# Designing an antibody Fv against bovine STARD5

A loop glutamate stands out at this site on bovine StAR-related lipid transfer protein 5 (STARD5): the starting antibody surrounds it with hydrogen bonds and a salt bridge. All structures and binding effects described here are inferred by computation, not observed in experiments.

Target: MDLATAAQVSEAVAEKMLQYRRDKSGWKICREGNGVSVSWRPSVEFPGNLYKGEGIVNGTPEQVWDCVKPLAGTLRAQWDENVNSFEIIESLTDTLLFSRTTTPSAVMKLISPRDFVDLILVRTYEDGTISSNAANVEHPSCPPNPAYVRGFNHPCGCFCEPLPGEPNKTSLVTFFQTDLSGYLPQSVVDSFFPRSMAGFYANLEKAVKKFFG

Starting Fv: VH: QVQLQESGPGLVRPSQTLSLTCTVSGYSISSGYSWSWVRQPPGRGLEWIGYIYYSGSTTYNPSLKSRVTMLRDTSKNQFSLRLSSVTAADTAVYYCARLEVTFRGTVYFDYWGQGSLVTVSS VL: DIQMTQSPSSLSASVGDRVTITCRASQDISSYLNWYQQKPGKAPKLLIYRASSLQSGVPSRFSGSGSGTDFTFTISSLQPEDIATYYCQQSWSTPYTFGQGTKVEIK

The predicted pose of the binder on its target:
Amino acid sequence: MDLATAAQVSEAVAEKMLQYRRDKSGWKICREGNGVSVSWRPSVEFPGNLYKGEGIVNGTPEQVWDCVKPLAGTLRAQWDENVNSFEIIESLTDTLLFSRTTTPSAVMKLISPRDFVDLILVRTYEDGTISSNAANVEHPSCPPNPAYVRGFNHPCGCFCEPLPGEPNKTSLVTFFQTDLSGYLPQSVVDSFFPRSMAGFYANLEKAVKKFFG
Amino acid sequence: QVQLQESGPGLVRPSQTLSLTCTVSGYSISSGYSWSWVRQPPGRGLEWIGYIYYSGSTTYNPSLKSRVTMLRDTSKNQFSLRLSSVTAADTAVYYCARLEVTFRGTVYFDYWGQGSLVTVSS
Amino acid sequence: DIQMTQSPSSLSASVGDRVTITCRASQDISSYLNWYQQKPGKAPKLLIYRASSLQSGVPSRFSGSGSGTDFTFTISSLQPEDIATYYCQQSWSTPYTFGQGTKVEIK
């Protein structure tokens, strides 16, 4: 996929992410605690849910971003228990790339390992917010691999936001709508995502302290 | 409803410049999508010429790039094609078309004009 | 540039017949291939996008399959209104290129 095509596709993903960030209605809280809130609504993209995570992370926006960024030099795979590997397949620009992410087994091996192939765009905003914007694409260098179930990310990512007057804290808003594929009980899927998102924030807090504290 | 309509001369002399305008109604060309030209020689297949992205940047088919210029007039909601140094090989039906690009990586031409035959003949 | 080769260049079939058209890309394009129908004197019309997805309002007798370099377009039961030329088009990279077309006629 050339730069011209990928730029248009990724811009469509980023616009969807902004729509999710701006839409305050229709969200139902399914988990709340320790300064983290997980909300959901039905996805319009597939028969599943769109999840929103909201939390304040103790760390500067730069420190938090280094832990979560889907870019070269990320710390993500060193601490995120849901990311076994993150591989850059092809970089079109410093902020527009194709990736393959693999996940470990989960829920006592009820969820076997998945891989995901995504087109990723990173945007910077005037207020210092940085967003990641990812969605499933196919890539000739990443055909289906029998060691994994190929998952499917619908528009997803995060907004890493400075807090005015609080330089050592960061607001992190995450959006997640993933088709895990395969034959999984819906109750397993519905319990997995809110728990994983809450665990993500807890593990991120520890990671920022470990790497920067 | 989005509609596209080609206009311009139906006859052009060799070595001259072919000029066509596409008038768009029902959607602002500066609000989204890519706005394309596609041509079809009589009895033959389709060839993509290029597009103008809604932000104003252009991408051209490399086979035509040295002879193609595309411009837009957002006040008239029009985009145009200029093809210089034409020969008989440039005789074709010229379509303007909207290029849809989705976050699923889907890229296709969803709305087309009726087409305008341009004959290059002395 | 990615070259798209269709086969056959033309075919003739009876109403109710199953019709199959193939398209081959000169390189791996994953599933980023579209199919268009063009009736005489008309602009092309999108039928199938991304190899196998049916455009809204398109009859279910039309289908597509394939990935990589080899793609198939099928009309499960040919109807009189399906007389047209059919084009594949890759959407993986610019320049977006079309196959040479397949003309479908009724016997």

Numbering is sequential along each chain. Binder residues carry VH or VL; all others belong to the target. VL meets that glutamate, Glu138, and the target's N-terminus, while VH lies along the helix from Ala4 to Lys16. Each variant is compared with the parent sequence, the best design so far.

## VH Phe103→Leu / VH Thr106→Val / VL Trp92→Tyr

The predicted effect is neutral. In CDR-H3, VH Leu103 loses phenylalanine's contact with Glu45 but still rests against Ala12, Val13, Lys16 and Pro155, a largely nonpolar patch suited to either side chain. In CDR-L3, VL Tyr92 keeps Met1 and Pro140, trading contact with His139 for a hydrogen bond to the Met1 backbone. Neither residue at VH 106 engages the target consistently. The parent sequence stays.

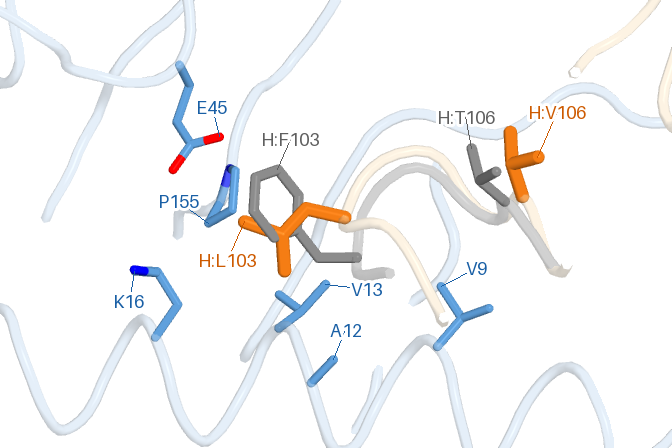
VH Phe103→Leu / VH Thr106→Val, with old side chains gray, new ones orange, and target residues including Ala12, Val13 and Glu45 blue. Only one of the repeated predictions is pictured each time, with dashes for its possible hydrogen bonds; the description keeps to bonds found in a majority of the models.

## VH Phe103→Leu / VL Trp92→Tyr / VL Tyr96→Trp

This variant is expected to hurt greatly and is dropped. VL Trp96 in CDR-L3 retains a hydrogen bond to Thr5 and adds packing there, but the binder shifts and VH Tyr51 loses its hydrogen bond to Gln8. The other two substitutions behave as before, which suggests that the bulkier indole fits poorly beside Thr5.

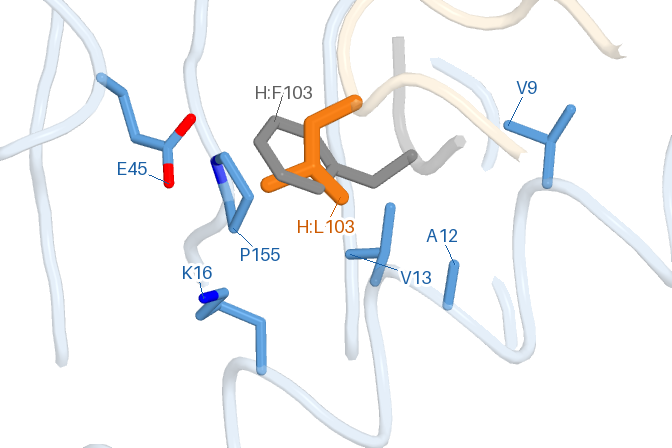
VH Phe103→Leu with target Ala12, Val13, Lys16 and Pro155.

## VH Phe103→Leu / VL Arg50→Tyr / VL Trp92→Tyr

Little change is predicted, so the parent sequence stands. In CDR-L2, the salt bridge from VL Arg50 to Glu138 gives way to tyrosine packing, while the other substitutions repeat their earlier contacts. The charge pair appears replaceable in this setting.

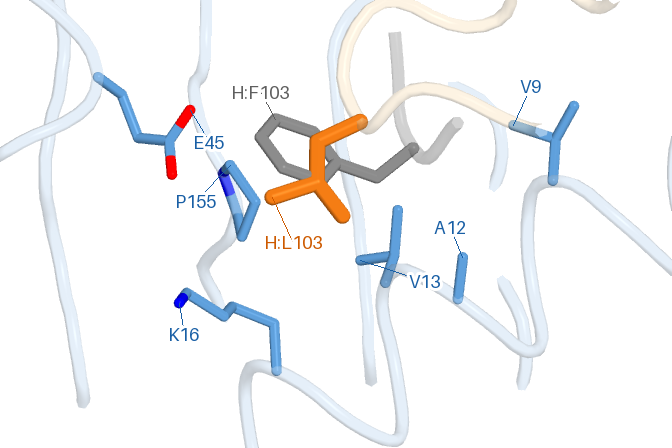
VH Phe103→Leu with target Val13, Lys16, Glu45 and Pro155.

## VH Phe103→Met / VL Trp92→Tyr

The predicted effect is probably negative, and neither substitution is kept. VH Met103 covers the same patch as leucine, also missing Glu45, and VL Tyr92 again bonds to the Met1 backbone. Elsewhere, VL Arg50 loses its salt bridge to Glu138. The local contacts offer no clear explanation.

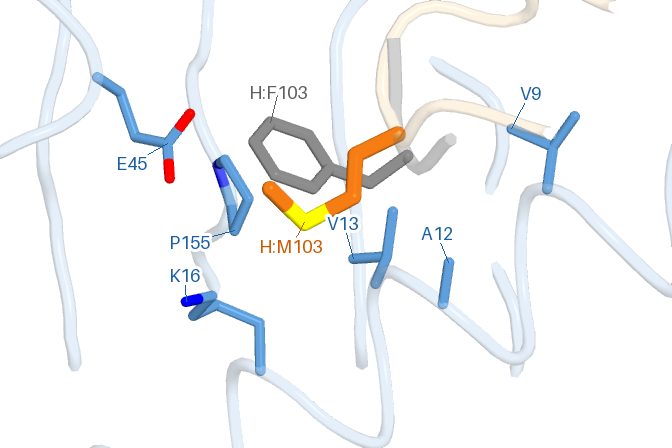
VH Phe103→Met with target Ala12, Val13, Lys16 and Glu45.

## VH Thr102→Lys / VH Phe103→Leu / VH Arg104→Tyr

These CDR-H3 substitutions are expected to help, and all three enter the parent sequence. VH Arg104 holds Glu45 through a salt bridge and a hydrogen bond to its backbone. VH Tyr104 instead settles against Ala135, Asn136, Phe152, His154 and Pro155, hydrogen-bonding to His154. A ring with a polar tip plausibly suits this mixed aromatic and polar surface, although its contribution is not isolated.

VH Leu103 keeps Ala12, Val13 and Lys16, and VH Lys102 only grazes Val9. VH Tyr51 and VH Tyr53 gain contact with Ala4, and the former bonds to Asp2. Both hydrogen bonds to Gln8 disappear, as does one from VL Ser93 to Asp2.

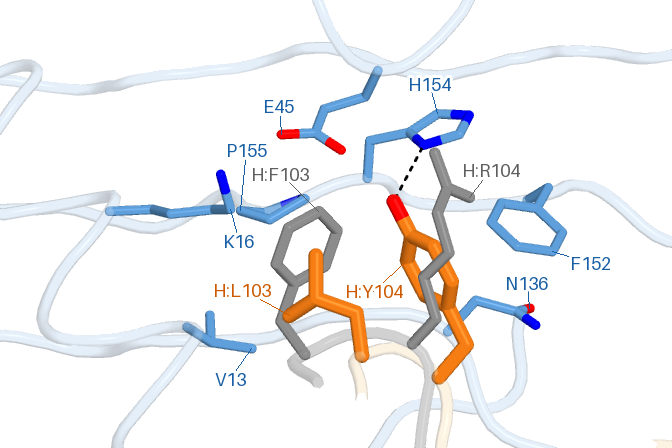
VH Phe103→Leu / VH Arg104→Tyr with target Glu45, Phe152, His154 and Pro155.

## VH Ser55→Arg / VH Lys102→Thr / VL Gln55→Glu

A slightly negative effect is predicted, and the variant is set aside. VH Arg55 in CDR-H2 reaches farther than serine but merely brushes Glu11. VH 102 remains marginal, and VL 55 has no lasting contact either way. The Gln8 hydrogen bonds return and VL Arg50 adds packing against Glu138, while the newly acquired Asp2 and Ala4 contacts go. No single cause emerges.

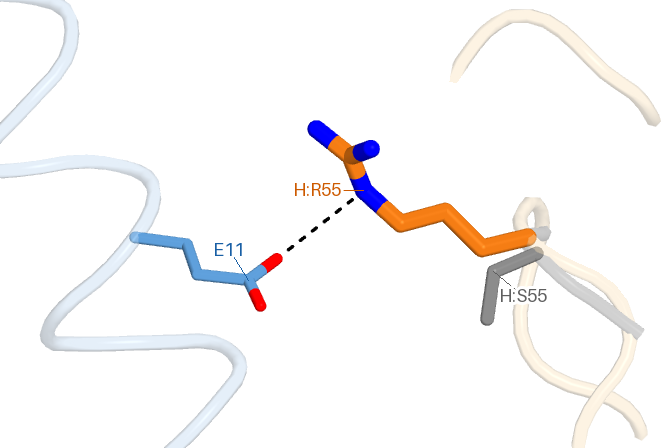
VH Ser55→Arg with target Glu11, the old binder overlaid on the new pose.

## VH Lys102→Thr / VL Ser31→Asn / VL Trp92→Tyr

This combination is expected to hurt and is not retained. VL Ser31 in CDR-L1 hydrogen-bonds to Glu138 through both backbone and side chain, whereas asparagine only lies against it. VL Tyr92 lacks tryptophan's contacts with Phe98 and His139, and VH Thr102 still skims Val9. VL Thr94 gains hydrogen bonds to Asp2 as the VH tyrosines release Asp2 and Ala4. Serine's short hydroxyl may fit the carboxylate better than a longer amide, but the other changes could contribute.

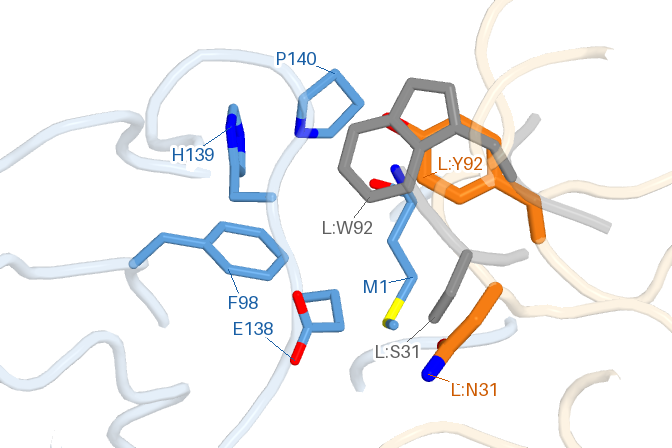
VL Ser31→Asn / VL Trp92→Tyr with target Met1, Phe98, Glu138 and His139.

## VH Ser55→Arg / VH Glu100→Thr / VH Lys102→Thr

The predicted effect is slightly positive, making this the parent sequence. Where serine has no stable contact, VH Arg55 lies along Glu11 and forms salt bridges with Glu11 and Glu15, one helical turn apart. VH Tyr53 also bonds to Glu11, and the Gln8 hydrogen bonds replace the VH tyrosines' contacts with Asp2 and Ala4. VH Thr102 stays peripheral.

Neither residue at VH 100 holds the target. Removing its negative charge may ease the approach to an acidic site, though the earlier VH Arg55 variant also differs at VL 55.

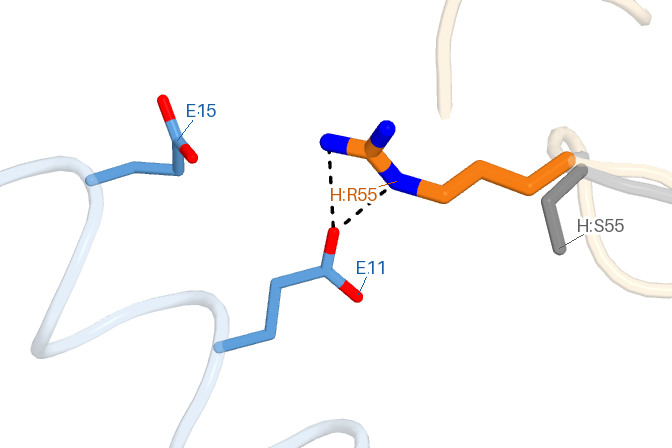
VH Ser55→Arg with target Glu11 and Glu15, the old binder overlaid on the new pose.

## VH Tyr54→His / VL Trp92→Tyr

No appreciable effect is expected, and the parent sequence remains. VH His54 in CDR-H2 gives up only a glancing contact with Glu11, though VH Tyr53 and VH Arg55 also lose packing there. VL Tyr92 makes its usual exchange of His139 for the Met1 backbone, and VL Tyr32 gains contact with Met1. These small changes may cancel.

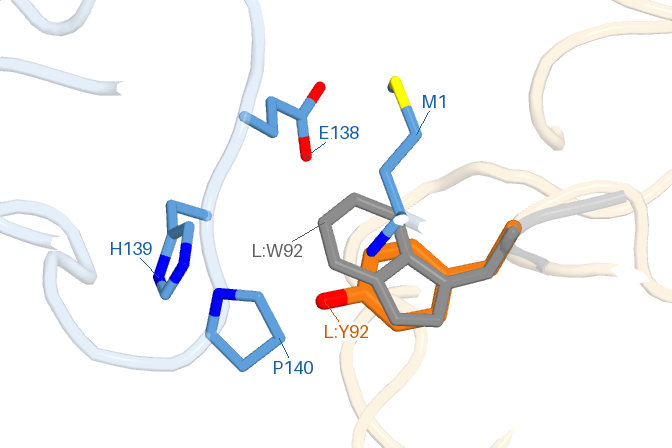
VL Trp92→Tyr with target Met1, His139 and Pro140.

## VH Leu103→Met / VL Ser91→Thr / VL Trp92→Tyr

This variant is expected to help slightly, and all three substitutions carry forward. The longer, flexible VH Met103 adds Lys16 to leucine's contacts with Ala12, Val13 and Pro155. VL Tyr92 and VL Tyr32 engage Met1 as in the preceding variant, while VL 91 has no persistent contact before or after. The gain belongs to the set: VH Met103 with VL Tyr92 is probably unfavorable in the starting background, so context seems to matter.

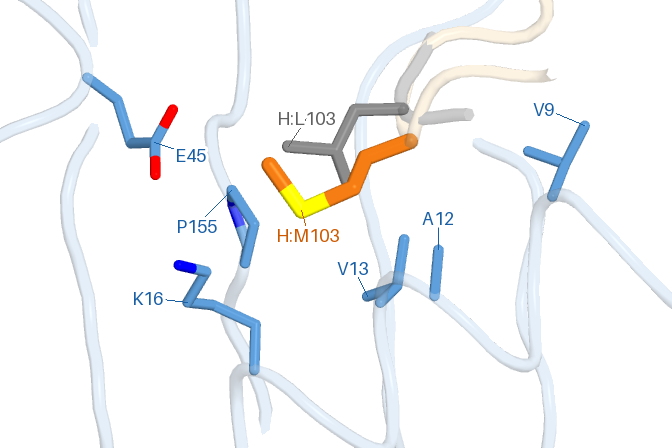
VH Leu103→Met with target Ala12, Val13, Lys16 and Pro155.

## VH Met103→Leu / VL Gln55→Glu / VL Thr91→Ser

The prediction is essentially unchanged, and the parent sequence is kept. Here VH Leu103 reaches the same residues as methionine, including Lys16, which argues against that contact being special to methionine. VL Ser91 lightly touches Thr5, VL Glu55 stays off the interface, and VL Ser93 gains packing with Asp2 as VH Tyr51 loses it with Gln8.

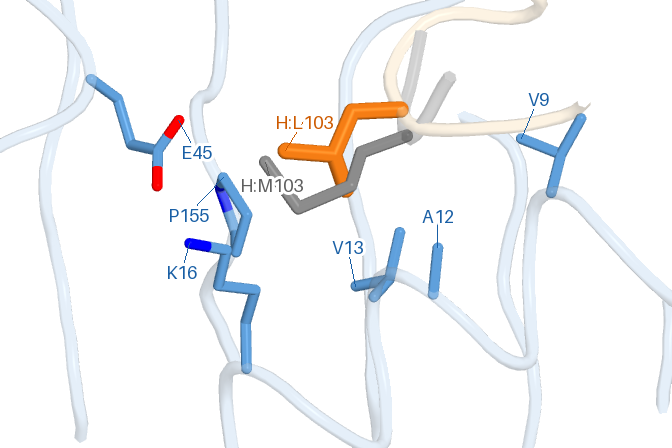
VH Met103→Leu with target Ala12, Val13, Lys16 and Pro155.

## VL Arg50→Lys / VL Thr94→Lys

The predicted effect is negative, so both are discarded. VL Lys50 touches Glu138 without arginine's salt bridge. In CDR-L3, VL Lys94 gains a salt bridge to Asp2 and a hydrogen bond to Thr5, but sacrifices threonine's backbone and side-chain hydrogen bonds to Asp2. VL Tyr92 adds a backbone bond to Met1, while VH loses contacts with Gln8 and Glu11. Since an earlier variant tolerates losing the Glu138 salt bridge, VL Lys94 is the likelier, though unproven, cause.

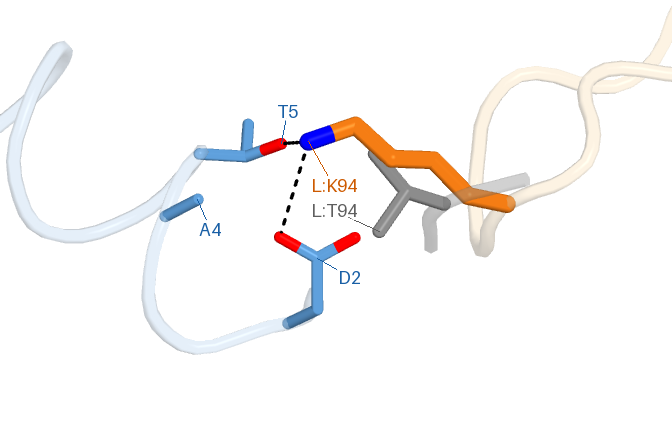
VL Thr94→Lys with target Asp2, Ala4 and Thr5.

## VH Met103→Tyr / VL Gln55→Glu

This pair is expected neither to help nor to hurt and is not adopted. VH Tyr103 keeps methionine's contacts and adds Glu45, while VL Gln55→Glu again adds none. The patch appears to accept aromatic and aliphatic side chains alike.

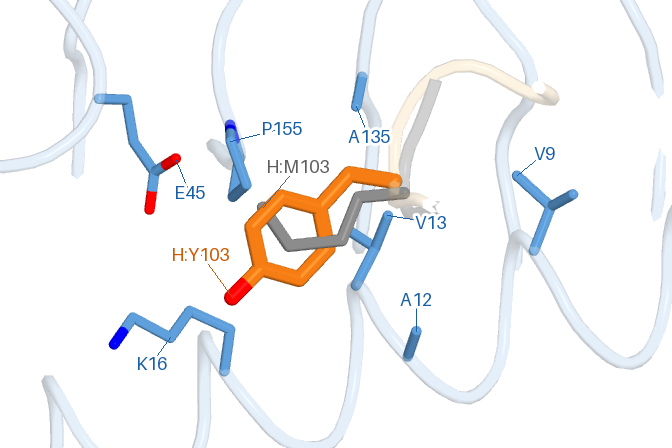
VH Met103→Tyr with target Val13, Lys16, Glu45 and Pro155.

## VH Thr102→Lys / VL Ser30→Leu

A strongly negative effect is predicted, leaving the parent sequence in place. VL Leu30 in CDR-L1 extends beyond serine's Glu138 contact to His139 and Pro140. However, VL Asp28 loses Pro140, VL Ser31 loses its backbone hydrogen bond to Glu138, and VH Arg55 loses packing with Glu11. VH Lys102, like threonine, only grazes Val9 and also occurs in a favorable variant, so crowding by leucine is the more plausible explanation.

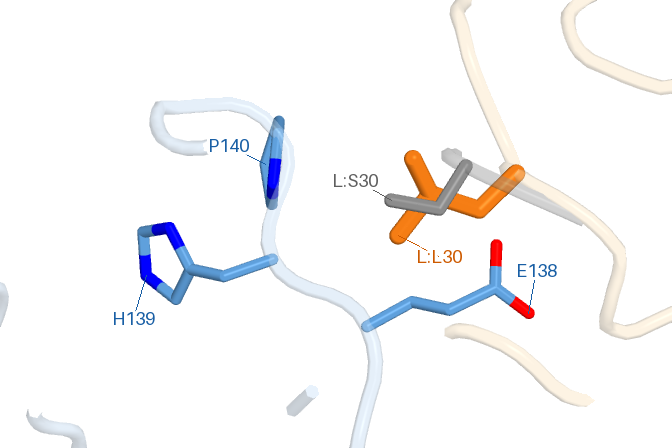
VL Ser30→Leu with target Glu138, His139 and Pro140.

## The resulting design

The best design carries VH Ser55→Arg / VH Glu100→Thr / VH Phe103→Met / VH Arg104→Tyr / VL Ser91→Thr / VL Trp92→Tyr. It is predicted to be far better than the starting Fv, with a confidently modelled interface.

Final Fv: VH: QVQLQESGPGLVRPSQTLSLTCTVSGYSISSGYSWSWVRQPPGRGLEWIGYIYYRGSTTYNPSLKSRVTMLRDTSKNQFSLRLSSVTAADTAVYYCARLTVTMYGTVYFDYWGQGSLVTVSS VL: DIQMTQSPSSLSASVGDRVTITCRASQDISSYLNWYQQKPGKAPKLLIYRASSLQSGVPSRFSGSGSGTDFTFTISSLQPEDIATYYCQQTYSTPYTFGQGTKVEIK

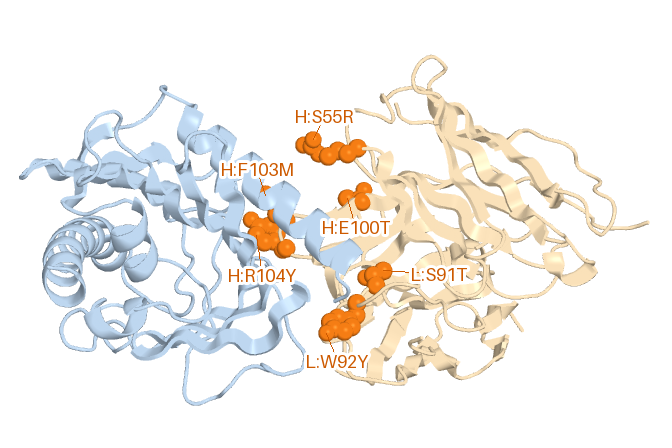
The final complex, with the target pale blue, the binder pale orange and side chains that differ from the start as orange spheres.

## What STARD5 wants from a binder

In VH, the predictions favor combinations with tyrosine at 104 against Phe152, His154 and Pro155, and arginine at 55 facing Glu11 and Glu15, accompanied by uncharged threonine at 100. VH 103 needs to cover Ala12 and Val13, for which methionine, leucine and tyrosine serve similarly. The hydroxyl-bearing VH Ser34 and VH Tyr51 hold Gln8.

In VL, they favor small polar residues at the acidic contacts: serines at 30 and 31 beside Glu138, supported by VL Tyr32 and VL Arg50, and threonine at 94 on Asp2. VL 92 accepts tyrosine or tryptophan, while VL 96 is better left as tyrosine. Avoid added bulk at VL 30, 31, 94 and 96: each variant enlarging one of these is expected to hurt, even when the new side chain touches more of the target.